User: The target is a bacterial protein with a resolvase/invertase-type recombinase catalytic domain: MKGQNIGYIRVSTVEQKPDRQLDGISLDKVFIDKVSGKDTNRPELSSMMQFVREGDTIFVHSLDRLARNLDDLRQIVQKLTSQKIRIQFVKES

The starting nanobody is: QVQLVETGGGLVQPGGSLRLSCTASGFIYFNIIMTWYRQAPGKQRELVAVIVLFDGSTNYTDSVRGRFTISRDNTKNMVYLQMNSLKPEDTAVYYCNVLTGDSWGQGTQVTVSS

A model of the two together, with the target as the first chain:
């Protein structure tokens, strides 16, 4: 496998300290969205979707960090998997 | 080559409960997101619940949150949907699948009627 390891992080402006969502993972590039209140804009997710290529793996902490709802999740995952981009959730149970 | 078999449907009264089971085999990849969908007569198939098999993380559509629970038993290749406080609006054929799958099983009919 020759693809890059890409991180996507979404954090809330109300969080007390920086989220450690992807600690311990060796990543080639990280995209970070900062969400506040009613702002649904995710420019870094959009940038990541344009950046990634076939063979890349996207690391994200959990479902709620990737997508706002089930429709959103399906659309994101379907687009990425159609491009042969892998998605890895890393949340410990 | 994923094979999906849904069971556990039936006729129940409003407020009742059912537990659906999905036997899923033929997966090649780790870190699969499994789903339950449902389709009411004359309506499009809708996503109801998801579970990440690796870590057990779940999410639900708003209309079932708090009433339905998706779970898995990786040792038996089983995914379940526990449906409580059933309403007539939950009447549908229920299907399990991988999140992006386009190959469907027969589904299992759930009918909620007094």
């Amino acid at each position: 496998m020759k693809g890059q390891n890409i991180g996507y992080i979404r954090v809330s402006t109300v969080e007390q300290k920086p989220d450690r969502q992807l600690d311990g993972i060796s990543l080639d590039k990280v995209f970070i969205d900062k969400v506040s209140g009613k702002d649904t804009n995710r420019p870094e997710l959009s940038s990541m979707m344009q950046f990634v290529r076939e063979g890349d793996t996207i690391f994200v902490h959990s479902l709620d960090r990737l997508a706002r709802n089930l429709d959103d999740l399906r659309q994101i995952v379907q687009k990425l998997t159609s491009q042969k981009i892998r998605i890895q959730f890393v949340k410990e149970s | 080559q994923v094979q999906l078999v849904e069971t556990g449907g039936g006729l129940v009264q409003p407020g009742g409960s059912l537990r659906l089971s999905c036997t899923a085999s033929g997966f090649i990849y780790f870190n699969i997101i499994m789903t339950w969908y449902r389709q009411a007569p004359g309506k499009q198939r809708e996503l109801v619940a998801v579970i990440v098999l690796f870590d057990g993380s779940t999410n639900y559509t708003d209309s079932v949150r708090g009433r339905f629970t998706i779970s898995r038993d990786n040792t038996k290749n089983m995914v379940y949907l526990q449906m409580n406080s059933l309403k007539p609006e939950d009447t549908a054929v229920y299907y399990c699948n991988v999140l992006t799958g386009d190959s469907w099983g027969q589904g299992t009919q759930v009918t909620v009627s007094s």

How does it sit?

Expert: All structures here are predictions, and whether a substitution strengthens, weakens or maintains binding is likewise decided by computation. Numbering is sequential along each chain.

The binder's CDR3 residues L99 and T100 lie along a target helix, covering L73, R74, V77 and Q78, while framework Y37 hydrogen-bonds to R74. Binder L47, V50 and N59 surround target L70. CDR1's I33 meets target F89, and CDR2's V52, D55 and S57 reach L63, F89 and K91.

User: What happens with N to M at binder position 31 and V to F at position 52?

Expert: The mutant scores below the starting design and has no reliable pose. N31 in CDR1 only grazed the target's I87–F89 strand, while V52 rested against L63 and F89. Phenylalanine may crowd that spot, but either substitution could be responsible.

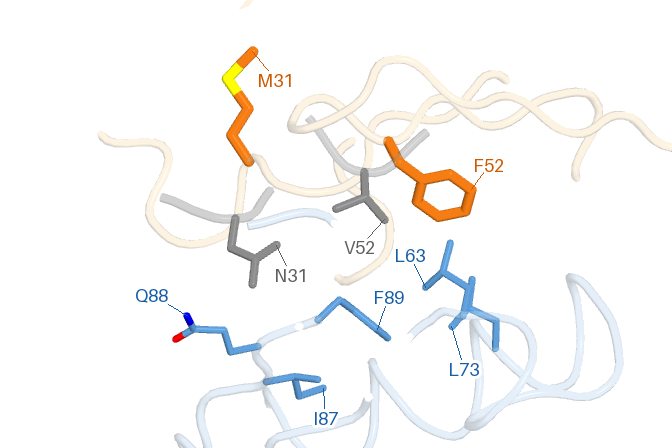
N to M at 31 and V to F at 52 near target L63, I87 and F89, with old side chains gray, new ones orange and target residues blue. The close-ups each come from a single predicted structure, whose polar contacts are dashed; the text goes by what most predictions agree on, which may be fewer bonds.

User: And F to L at position 54 with D to N at position 55?

Expert: This pair is superior by the score and becomes the parent sequence. In CDR2, position 54 gives up its faint contacts. Where D55 simply leaned on target K91, N55 hydrogen-bonds to the backbone of F89 and K91, and its own backbone bonds to S93. Binder N31 also gains a bond to target I87's backbone. Unlike aspartate, asparagine can donate hydrogen bonds, which may help, though neither substitution is isolated.

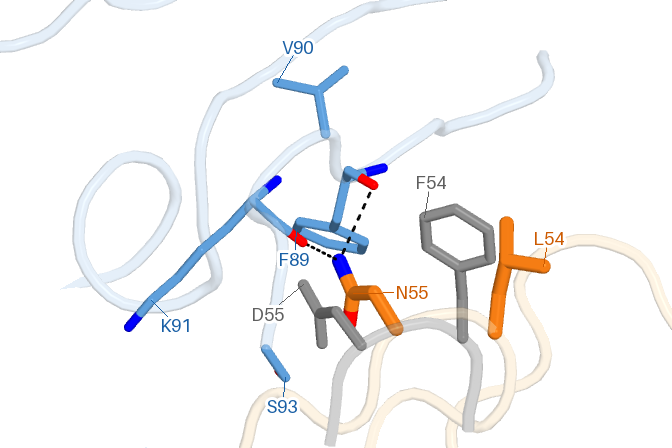
F to L at 54 and D to N at 55 beside target F89, K91 and S93.

User: What about N to L at position 31?

Expert: It scores far below the parent sequence, with no dependable pose. N31 touched target I87 and Q88 and bonded to I87's backbone, so this strand edge may prefer a polar neighbor to leucine.

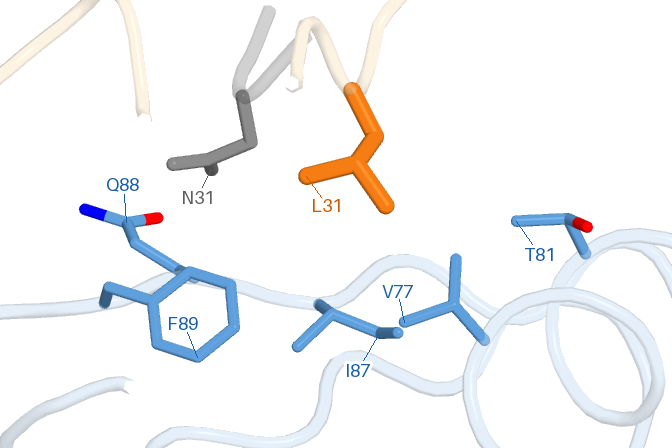
N to L at 31, overlaid on the parent pose near target I87, Q88 and F89.

User: Suppose F to M at position 30, V to I at position 52 and L to Y at position 99?

Expert: By the score, that mutant is far inferior, and its placement is uncertain. F30 only brushed target R86, but V52 and L99 both sat against hydrophobic target residues. Enlarging them may spoil the fit, although the three effects cannot be separated.

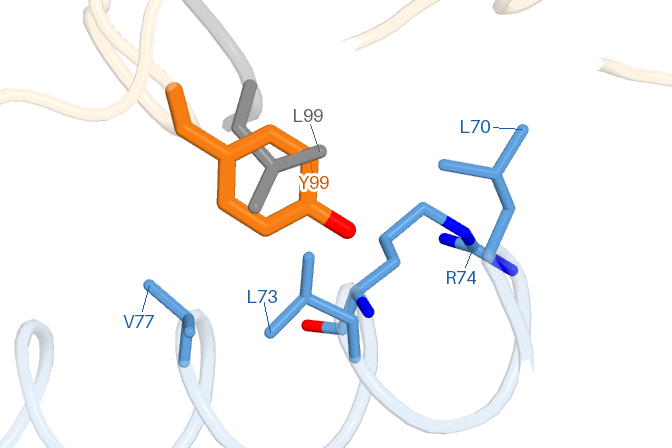
L to Y at 99 with target L73, R74 and V77.

User: How does N to Q at position 31 fare?

Expert: It scores about level with the parent sequence, which stays. Glutamine still touches target I87 and Q88 but lacks the backbone hydrogen bond. That suggests a polar amide matters more here than that particular bond.

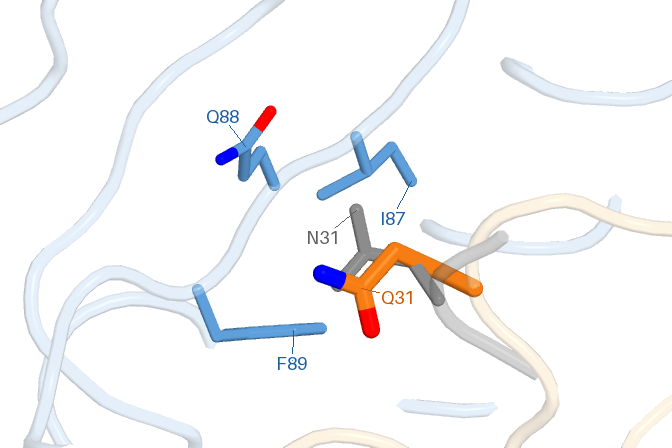
N to Q at 31 against target I87, Q88 and F89.

User: And N to D at position 59?

Expert: This mutant scores above the parent sequence and replaces it. Both side chains rest on target L70, and binder S57 loses its packing on L63, so the contacts do not explain the gain.

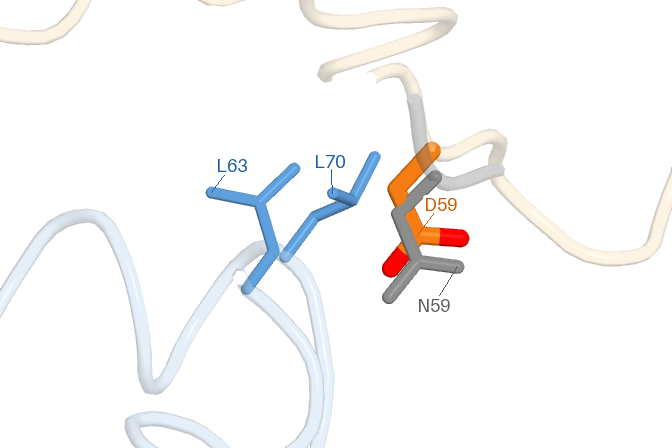
N to D at 59 near target L63 and L70.

User: What does L to R at position 99 do?

Expert: The result is far inferior by the score, with no trustworthy pose. L99 nestled against target L73, R74 and V77 and made a backbone hydrogen bond to R74. Arginine probably suits this site poorly, bringing positive charge to a greasy patch beside another arginine.

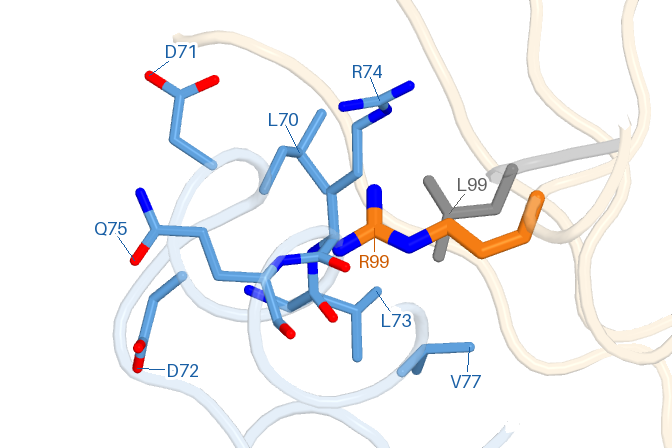
L to R at 99, overlaid on the parent pose near target L73, R74 and V77.

User: What about T to G at position 100?

Expert: It scores below the parent sequence. Threonine covered target V77 and Q78, whereas glycine, having no side chain, only skims Q78. Hydrogen bonds from binder Y37 to R74 and from N55 to F89's backbone also disappear.

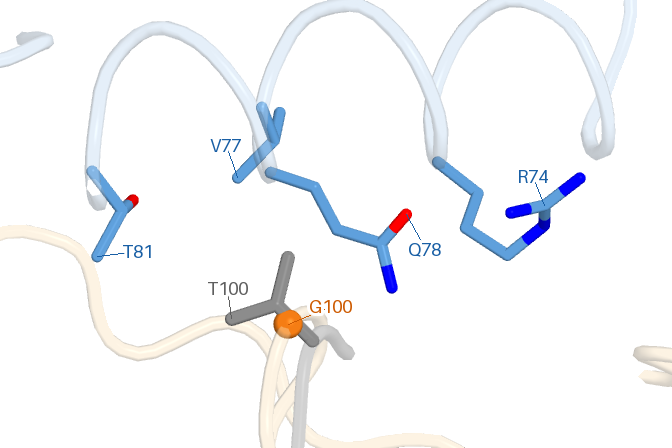
T to G at 100 beside target V77 and Q78.

User: And I to E at position 33, L to I at position 99 and T to E at position 100?

Expert: Together they score far below the parent sequence, leaving the pose unresolved. I33 lay on target F89, and the other two on the helix around V77. Charges against these nonpolar surfaces could be costly, as could isoleucine's different branching, but the blame cannot be assigned.

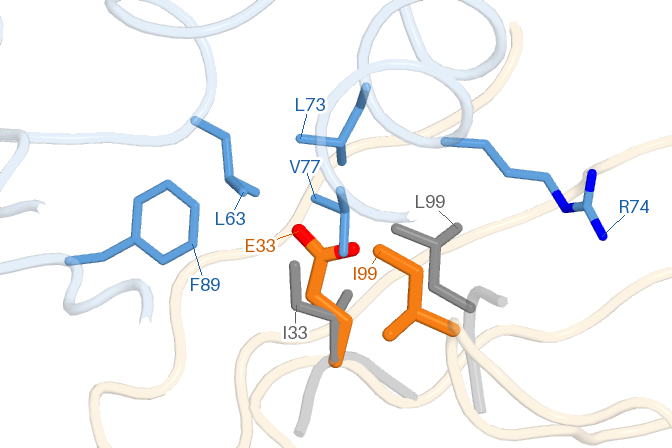
I to E at 33 and L to I at 99, overlaid on the parent pose near target L73, V77 and F89.

User: How about S to D at position 57?

Expert: Far superior by the score, this mutant is the new parent sequence. Serine in CDR2 hardly reached target L63 and K91. Aspartate packs against L63, hydrogen-bonds to its backbone and forms a salt bridge with K91. One carboxylate serving two partners probably explains the large gain.

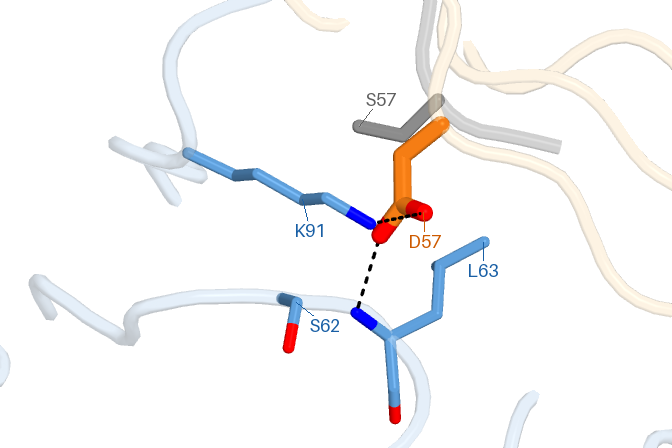
S to D at 57 with target S62, L63 and K91.

User: What does T to G at position 100 do in this background?

Expert: Again it is inferior by the score. Contact with target V77 vanishes and Q78 is only grazed. Binder N55 gains packing on K91, while L47 loses it on R74. The repeated result suggests the helix needs a side chain here.

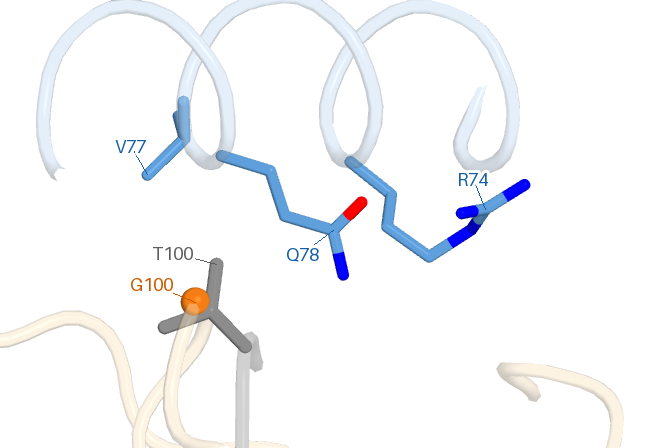
T to G at 100 near target R74, V77 and Q78.

User: And F to G at position 30, I to L at position 33 and D to N at position 59?

Expert: The combination scores above the parent sequence and is carried forward. Position 30 has no stable target contact either way, 33 stays on F89, and 59, restored to asparagine, stays on L70. Binder N55 loses its bond to F89's backbone. These contacts neither explain the gain nor single out a substitution.

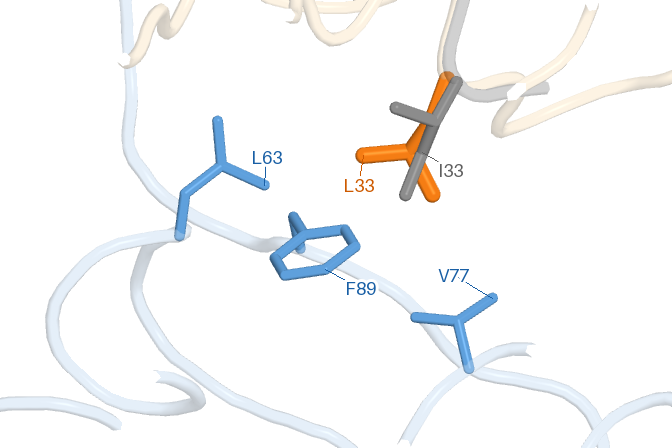
I to L at 33 with target L63, V77 and F89.

User: What about L to Y at position 33?

Expert: By the score it is inferior. Tyrosine keeps target F89 and adds V77, and binder N59 picks up L63. However, binder N31, D57 and T100 lose their packing on Q88, K91 and V77, respectively. The larger ring may be displacing its neighbors.

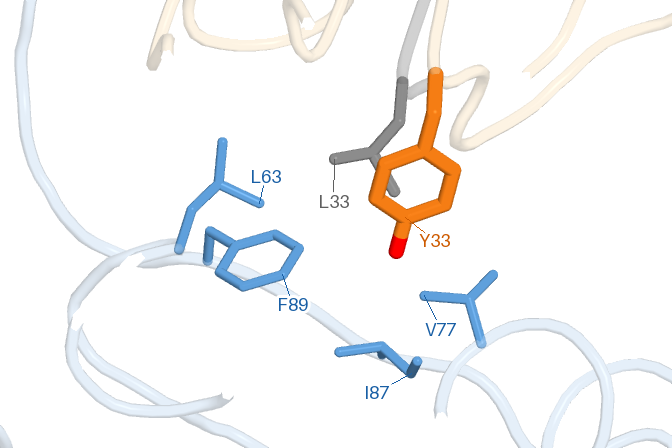
L to Y at 33 near target V77, I87 and F89.

User: Suppose N to Y at position 31 with D to I at position 57?

Expert: That mutant scores far below the parent sequence. Y31 adds target I87 to its Q88 contact, and I57 touches L63, F89 and K91, with other contacts shifting around them. But isoleucine forfeits both the salt bridge to K91 and the hydrogen bond to L63's backbone. That is a plausible cause, though tyrosine may contribute.

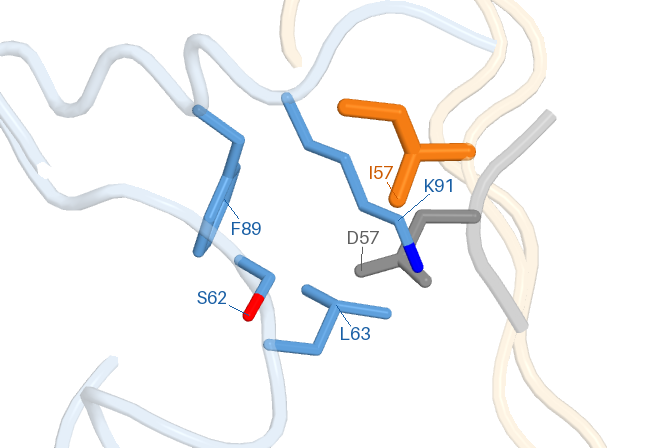
D to I at 57 beside target L63, F89 and K91.

User: And G to D at position 101?

Expert: It scores roughly the same, so the parent sequence is kept. Neither residue at this CDR3 position holds a lasting contact with the target, and binder L47's lost packing on R74 has little apparent effect.

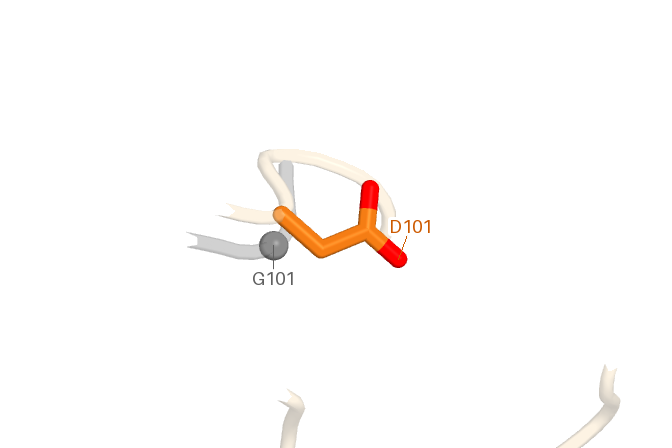
G to D at 101, with no target residue close enough to draw.

User: What happens with D to K at position 57?

Expert: It proves far inferior by the score, and no convincing pose emerges. Lysine cannot accept the hydrogen bond from target L63's backbone, and it likely repels K91, which aspartate attracted.

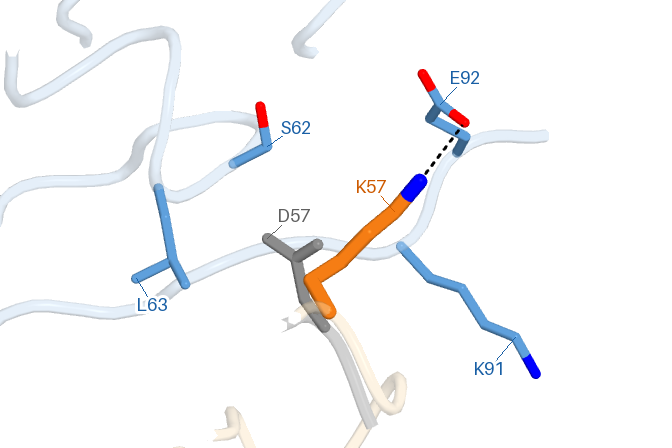
D to K at 57 near target L63, K91 and E92.

User: Which design is best overall, and what does this target want?

Expert: The best is the current parent sequence: QVQLVETGGGLVQPGGSLRLSCTASGFIYGNILMTWYRQAPGKQRELVAVIVLLNGDTNYTDSVRGRFTISRDNTKNMVYLQMNSLKPEDTAVYYCNVLTGDSWGQGTQVTVSS

It differs from the start at G30, L33, L54, N55 and D57, scores far above it, and has a confidently predicted interface.

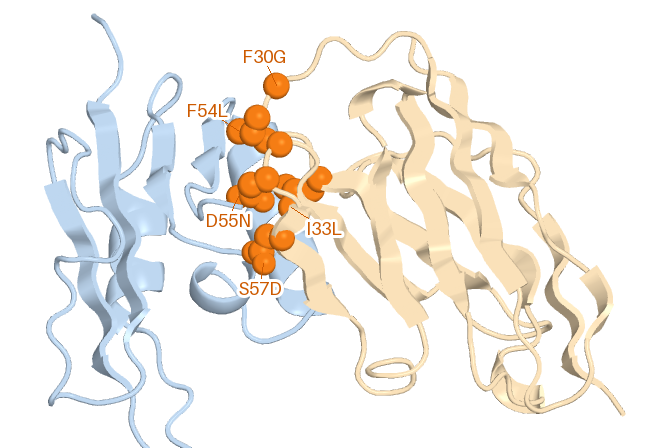
The whole final complex, with the target pale blue, the binder pale orange and side chains that differ from the start as orange spheres.

The predictions favor a hydrophobic center with well-placed polar edges. Binder L33 and V52 cover target F89, with V52 also on L63, while L99 and T100 lie along the helix around V77. Binder L47, V50 and N59 surround L70, and Y37 hydrogen-bonds to R74, although 37, 47 and 50 are never varied.

At the edges, the clearest preference is aspartate at 57, pairing with target K91 and the backbone of L63. An amide suits 31, and asparagine at 55 appears to suit the backbone around K91. Position 59 shows no consistent preference between asparagine and aspartate.

The predictions disfavor positive charge at 57 or 99, leucine at 31, tyrosine at 33 and glycine at 100. Larger residues at 52 and isoleucine at 57 also look unfavorable, though they appear only alongside other substitutions.